# Recognition of a strand surface on MobI

The target is MobI, a protein from Alcaligenaceae, and the sequence used may cover just one of its domains. Its binding site consists mostly of β-strands, with a mixture of basic and nonpolar side chains. The binder is a 71-residue miniprotein. All structures and binding outcomes here are computed by a predictive model, not measured.

Target sequence: MRDWEHLSRTNETSERDDVTSDELDSVGRTFVQNVRDLVEQELYVVATDARKAADIFWEINQEVRESGVAGEQGYFGTRVRVLNKSIAATWHKNRFVPGPGDKKKVFSTHLEKGLGPRYPTKTFKGARDWELEAIQVTEDRYSLLRQRSNALSKIRRALSEYERLLDKCYQE

Starting binder: QPPVSELALRALEVASRLFDETDGAISFDAFYAAIQKEMDGKFTREQIEAIYRFFRGESDDLSPLLTVPNQ

Predicted starting complex, target first:
Amino acid sequence: MRDWEHLSRTNETSERDDVTSDELDSVGRTFVQNVRDLVEQELYVVATDARKAADIFWEINQEVRESGVAGEQGYFGTRVRVLNKSIAATWHKNRFVPGPGDKKKVFSTHLEKGLGPRYPTKTFKGARDWELEAIQVTEDRYSLLRQRSNALSKIRRALSEYERLLDKCYQE
Amino acid sequence: QPPVSELALRALEVASRLFDETDGAISFDAFYAAIQKEMDGKFTREQIEAIYRFFRGESDDLSPLLTVPNQ
């Protein structure tokens, strides 16, 4: 247990601490690494939660596909990846391009999110009624998870700054 | 959407792969170079720009590809 009152006393009447600068530096480095590992663990949790949201969207999409109702098949898809130590919960639009004869190909187009925590609503222009509803529910969850991922990135940057200060205290 | 040629479809397939590999982050210059390399220089800059904008979701217009011959 930490004794904060010990730190407040003068050394005039107490035994000196024999803790070396190397030992204090080592404790600080261990702190940095442990927090770094916890941030990575929490990023995995955030990514897993985002993937669960995506799976629910795809379950709804699959139910509509299996219903066989003509004209109700959705145009949009989603996926969750971890890129550059943050989540990438993204949307794409499937586009049909007719070729020679009766040939037809499907291509997925990149959808731009911008800098905010959500895709603009206009991004989903042309979505089926069921699809837009599913997208909105999914985006509500993604928005919070993107913000959590961003907060973890801020912790990572602050931790890097702290490590530089350890360098100045003990190794410069 | 009027039909595009088989050659144009192959270019779209190459573009789709390039965008997937880069998660949509490929620059136009890198995209242009890659398309021209894989398609033996058969596409104009305007055609490659139309493909690029299509896969970025910036345009639905593939009309520049309608002049690509079916060879």
């Amino acid at each position: 247990m930490r004794d904060w009152e010990h730190l407040s006393r003068t050394n005039e009447t107490s035994e000196r601490d024999d803790v070396t600068s190397d030992e204090l530096d080592s404790v600080g480095r261990t702190f940095v690494q442990n927090v770094r590992d916890l941030v990575e663990q929490e990023l995995y949790v955030v990514a897993t939660d985002a993937r669960k949201a995506a799976d629910i969207f795809w379950e709804i999409n699959q139910e509509v596909r299996e219903s066989g109702v003509a004209g109700e098949q959705g145009y949009f898809g989603t996926r969750v990846r971890v890129l550059n130590k943050s989540i990438a919960a993204t949307w794409h639009k499937n586009r049909f391009v007719p070729g020679p004869g009766d040939k037809k190909k499907v291509f997925s187009t990149h959808l731009e999110k911008g800098l905010g925590p959500r895709y603009p609503t206009k991004t989903f222009k042309g979505a089926r009624d069921w699809e837009l509803e599913a997208i909105q529910v999914t985006e509500d969850r993604y928005s919070l998870l993107r913000q959590r991922s961003n907060a973890l990135s801020k912790i990572r940057r602050a931790l890097s700054e702290y490590e530089r200060l350890l360098d100045k205290c003990y190794q410069e | 959407q009027p039909p595009v040629s088989e050659l144009a479809l192959r270019a779209l397939e190459v573009a789709s792969r390039l965008f997937d590999e880069t998660d949509g982050a490929i620059s136009f210059d890198a995209f242009y170079a890659a398309i021209q390399k894989e398609m033996d220089g058969k596409f104009t800059r305007e055609q490659i720009e139309a493909i690029y904008r299509f896969f970025r979701g910036e345009s639905d217009d593939l009309s520049p590809l309608l002049t690509v011959p079916n060879q």

The site spans target residues Arg79 to His110, so every lower number below belongs to the binder. Each round is compared with the working design, the best so far.

## The binder's termini

Round 1 changes Pro2 to Gly, where the proline only grazes the target's Pro98. What this substitution does, basically, is leave predicted binding as it was. Glycine grazes the same residue, while Pro3 takes over from Gln1 in resting against it. The proline ring seems dispensable, though the substitution is not kept.

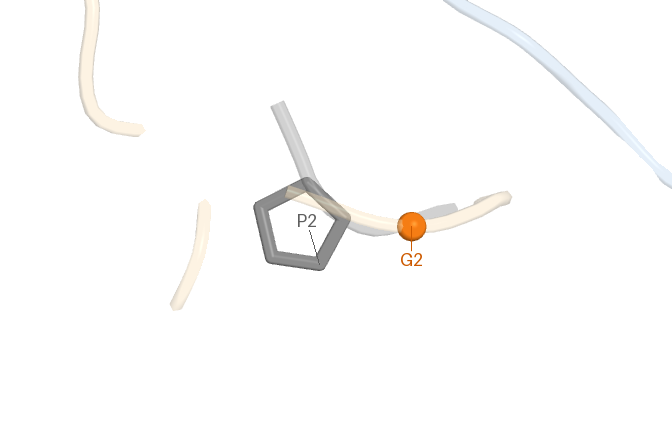
Pro2 to Gly, with the old side chain gray and the new one orange; target residues, blue in these close-ups, are too distant to appear. In every panel, a dashed line is a polar contact in that particular model; a bond that most other predictions lack is treated as absent in the text.

Round 2 changes Thr67 to Glu in the fourth helix, which here makes no lasting contact with MobI. Upon this substitution, the modelled complex forms about as readily. Glutamate also stays clear of the target, and Thr67 is retained.

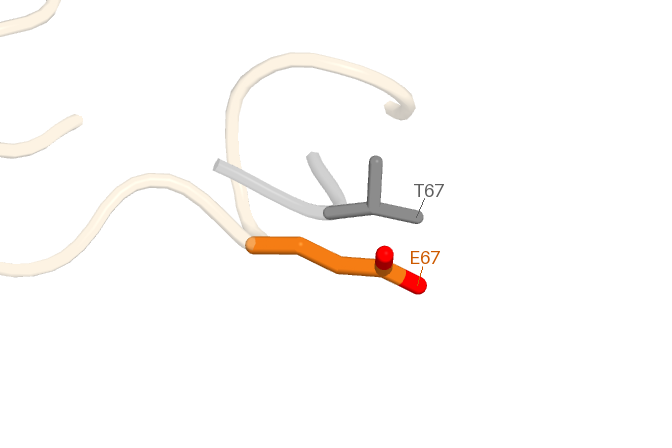
Thr67 to Glu, with no target residue near enough to draw.

Round 3 changes Gln1 to Gly, removing a side chain that lies against the target's Pro98. Under this substitution, predicted binding is essentially unaffected. Glycine scarcely reaches Pro98, and Asp23 leaves the target's Leu83, but Pro3 again settles onto Pro98, perhaps compensating. Gln1 stays.

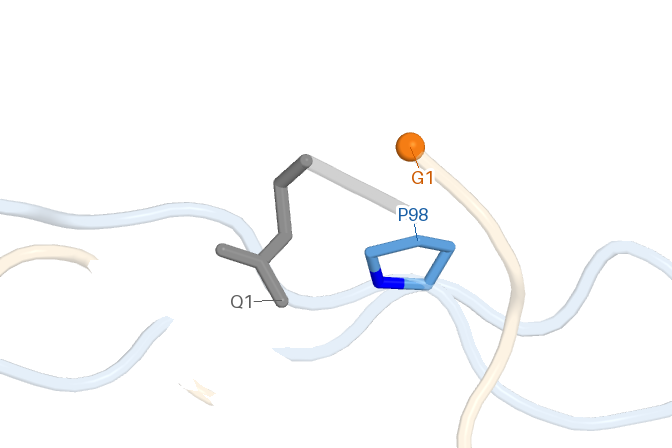
Gln1 to Gly, beside the target's Pro98.

## The first helix and the strands

Round 4 changes Ser16 to Glu in the first helix, where serine touches the target's Phe107. On this prediction, the substitution makes binding stronger. Glutamate keeps that contact and hydrogen-bonds to the backbone of the target's Ser108, against which Phe55 now also rests. The longer side chain probably helps by reaching a backbone group that serine cannot. Glu16 enters the working design.

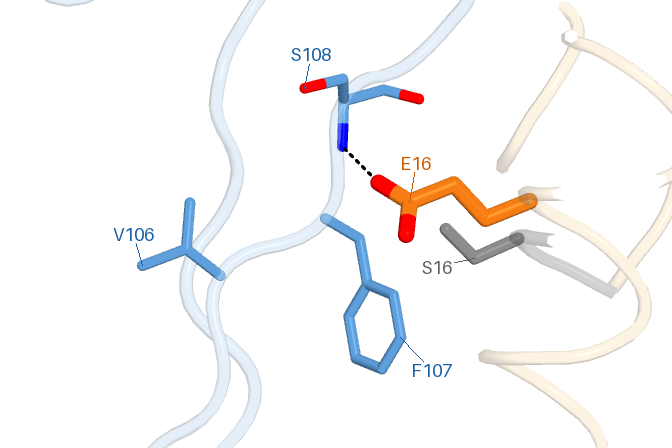
Ser16 to Glu, with the target's Val106, Phe107 and Ser108.

Round 5 changes Asp20 to Phe. The aspartate forms salt bridges with the target's Arg79 and Arg81, and its backbone hydrogen-bonds to Arg81. What the substitution does is boost predicted binding. Phenylalanine preserves the backbone bond and lies against both arginines. Arginine's flat, charged end can stack with an aromatic ring, which may be worth more here than exposed charge pairs. Phe20 is carried forward.

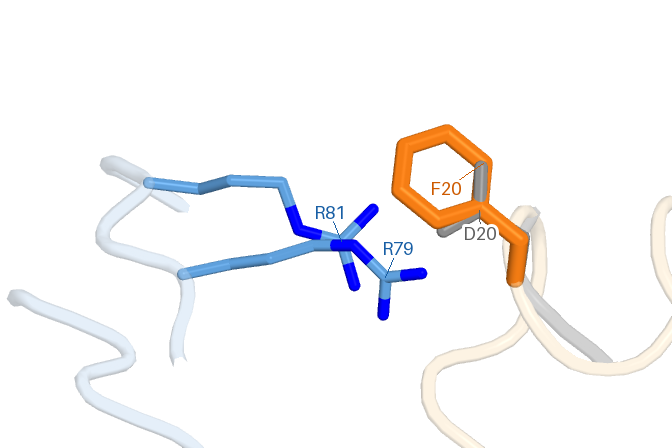
Asp20 to Phe, with the target's Arg79 and Arg81.

## Contacts around Val97 and Phe107

Round 6 changes Leu62 to Asn, replacing a loop residue that nestles against the target's Val97. Upon this substitution, the modelled complex forms less readily. Asparagine merely brushes Arg95, Phe96 and Val97. The salt bridges from Glu6 to the target's Lys103 and from Asp60 to Arg95 disappear, as does Pro3's contact with Pro98. A polar amide is probably a poor partner for valine, and Leu62 stays.

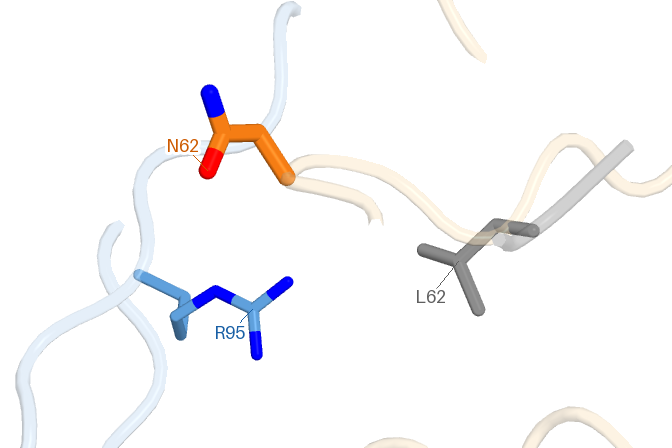
Leu62 to Asn near the target's Arg95, with the old binder laid onto the new pose.

Round 7 changes Glu16 to Asp, shortening the side chain that touches the target's Phe107 and bonds to the Ser108 backbone. Under this substitution, predicted binding is worse. Aspartate still meets Phe107 but loses the hydrogen bond, and Phe55 parts from Ser108 and Thr109. Since the charge is unchanged, reach is the likely explanation. Glu16 is retained.

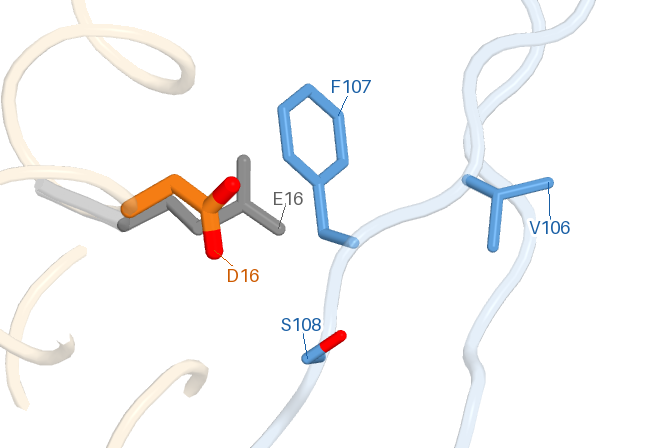
Glu16 to Asp, with the target's Val106, Phe107 and Ser108.

## The fourth helix

Round 8 repeats Thr67 to Glu in the current working design, where threonine still has no steady partner on MobI. On this prediction, binding is no different. Glutamate finds no partner either, consistent with a position outside the interface, and is not adopted.

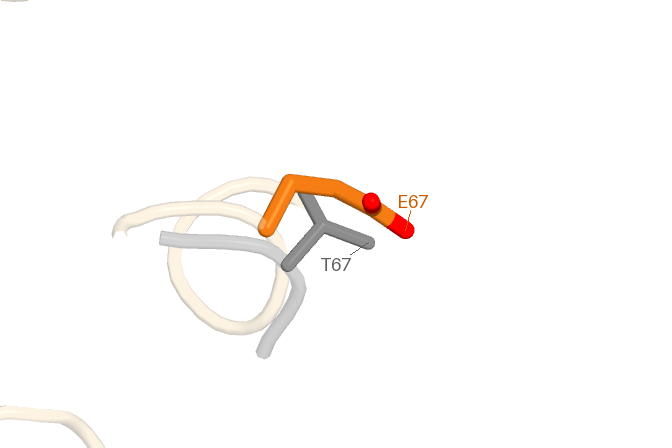
Thr67 to Glu, again with no target residue within drawing range.

## Beside the basic side chains

Round 9 changes Glu13 to Arg. The glutamate touches the target's Phe107 and forms a salt bridge with Lys105. What this charge reversal does is leave predicted binding much as it was. Arginine keeps the Phe107 contact and hydrogen-bonds to the Val106 backbone, while the bridges to Lys105 and from Glu6 to Lys103 vanish. The new bond may offset those losses. Glu13 stays.

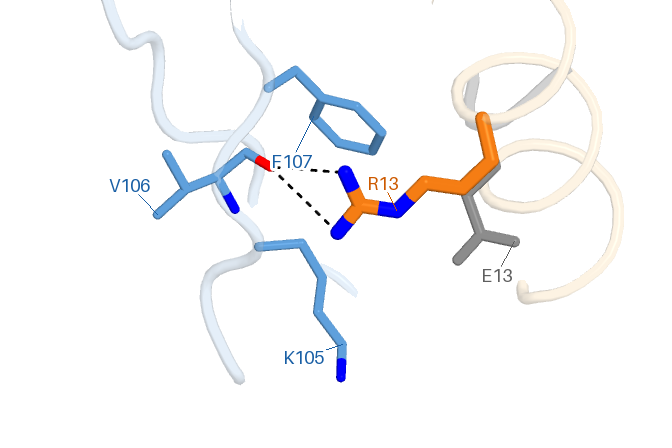
Glu13 to Arg, with the target's Lys105, Val106 and Phe107.

Round 10 changes Phe20 to Asn, removing the ring that covers the target's Arg79 and Arg81. Upon this substitution, the modelled complex forms far less readily. Asparagine hardly contacts either arginine, and the backbone bond to Arg81 is gone. It offers neither phenylalanine's broad face nor aspartate's charge, which plausibly explains the large loss. Phe20 is retained.

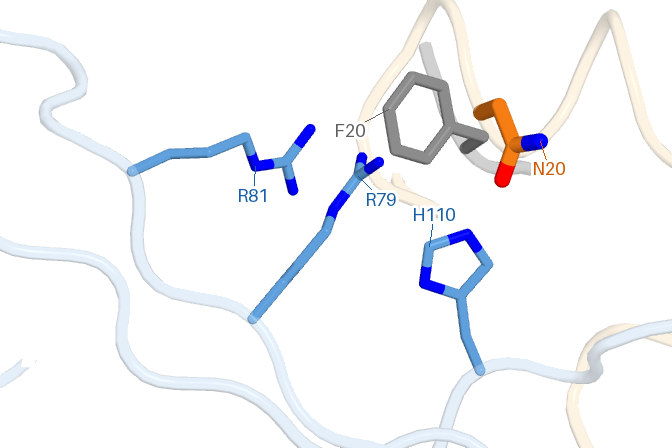
Phe20 to Asn, with the target's Arg79, Arg81 and His110.

## The loops and the middle of the site

Round 11 combines Gln1 to Met, Glu16 to Asp and Gly57 to His. Beforehand, Gln1 touches the target's Pro98, Glu16 engages Phe107 and Ser108, and Gly57 skims His110. Under these substitutions, predicted binding is about the same. Methionine keeps the Pro98 contact, aspartate again misses Ser108, and histidine meets Lys93 and Leu111 while hydrogen-bonding to Thr109. Because Asp16 alone is unfavorable, the other changes may compensate, but their shares cannot be separated. None is kept.

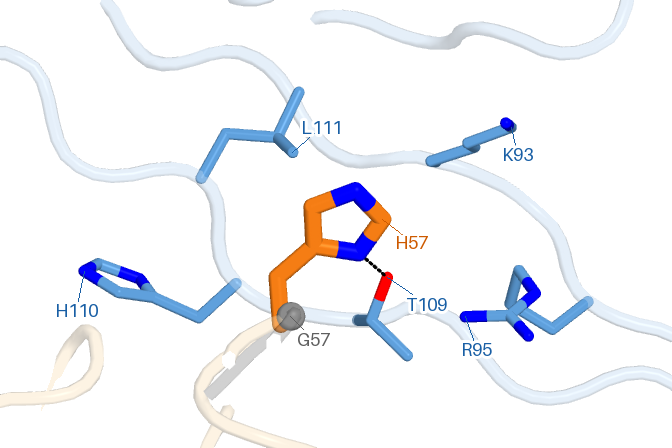
Gly57 to His, with the target's Lys93, Arg95, Thr109, His110 and Leu111.

Round 12 changes Leu9 to Tyr, where leucine rests on the target's Phe107. On this prediction, binding is about as strong as before. Tyrosine spreads across the target from Val97 to Phe107, hydrogen-bonding to the backbones of Val97, Gly99 and Lys105. However, Leu12 loses Val97, Glu13 lies less closely against Lys105, and Ser59 loses its backbone bond to Arg95. The larger ring may gain contacts at its neighbors' expense. Leu9 stays.

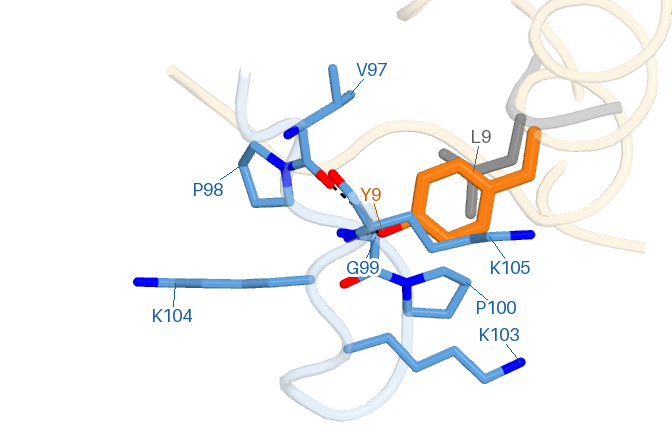
Leu9 to Tyr, with the target's Val97 through Pro100 and Lys103 through Lys105.

Round 13 combines Gly24 to Ala, Asp60 to Pro and Asn70 to Asp. Gly24 grazes the target's His110, Asp60 forms a salt bridge with Arg95, and Asn70 has no stable contact. What the set does is boost predicted binding. Alanine now sits against His110, proline only brushes Arg95, and Asp70 remains free. Phe55 leaves Ser108 and Thr109, and Ser59 loses its bond to Arg95. Better packing or stiffer loops could contribute, but no single substitution can be credited. All three enter the working design.

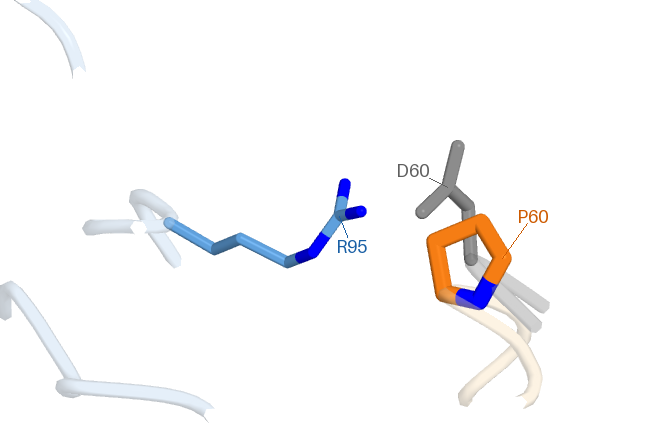
Asp60 to Pro, beside the target's Arg95.

## The helices over Phe107

Round 14 changes Phe55 to Val in the third helix. The ring lies against the target's Phe107, and its backbone hydrogen-bonds to that of His110. Upon this substitution, the modelled complex forms far less readily. Valine keeps the backbone bond but loses Phe107, although Phe54 now meets that ring and Leu9 reaches Val97. The small side chain apparently leaves a gap that its neighbors cannot make up for. Phe55 is retained.

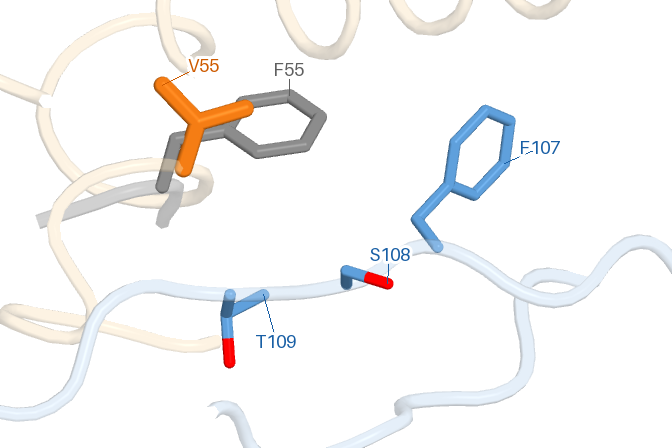
Phe55 to Val, with the target's Phe107, Ser108 and Thr109.

Round 15 combines Glu6 to Trp, Leu9 to Ile and Ala24 to Thr. Glu6 pairs with the target's Lys103, Leu9 touches Lys103, Lys105 and Phe107, and Ala24 meets His110. Under these substitutions, predicted binding is worse. Tryptophan trades the salt bridge for contact with Pro100, isoleucine trades Lys103 for Gly99, and threonine adds a hydrogen bond to His110. Leu12 also loses Val97. Disturbed packing along the first helix may be responsible, but the cause is not isolated. None is kept.

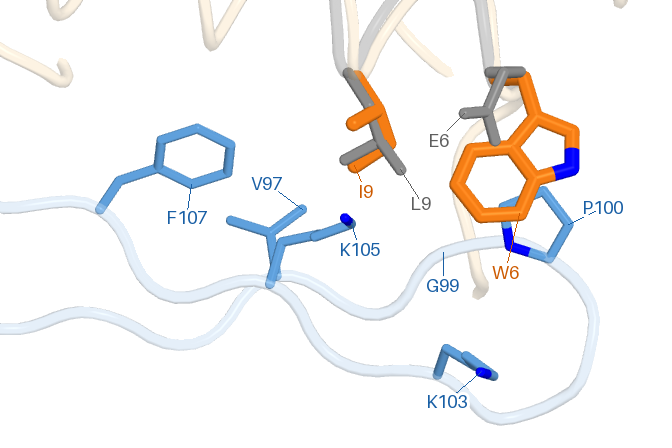
Leu9 to Ile and Glu6 to Trp, with the target's Val97, Gly99, Pro100, Lys103, Lys105 and Phe107.

## The interface as a whole

The best design comes from round 13 and carries Glu16, Phe20, Ala24, Pro60 and Asp70. It is predicted to bind far better than the starting binder, with a confidently modelled interface.

Final binder: QPPVSELALRALEVAERLFFETDAAISFDAFYAAIQKEMDGKFTREQIEAIYRFFRGESPDLSPLLTVPDQ

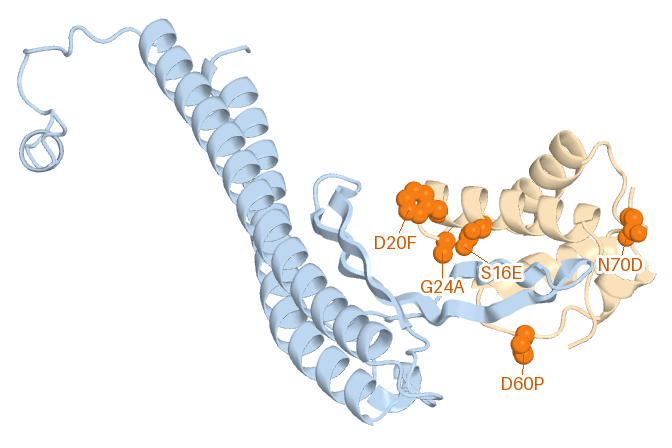
The final complex, with MobI pale blue, the binder pale orange and the substituted side chains as orange spheres.

The predictions favor aromatic rings at binder position 20, against the target's Arg79 and Arg81, and at position 55, against Phe107. They also favor glutamate at 16, long enough to reach the Ser108 backbone, and a nonpolar leucine at 62, against Val97. Ala24, Pro60 and Asp70 are supported only as a set. Positions 1, 2 and 67 tolerate the substitutions tried, as do 9 with tyrosine and 13 with arginine. The changes to avoid, on these predictions, are shrinking either ring, shortening Glu16 on its own, making position 62 polar, and combining Trp6, Ile9 and Thr24.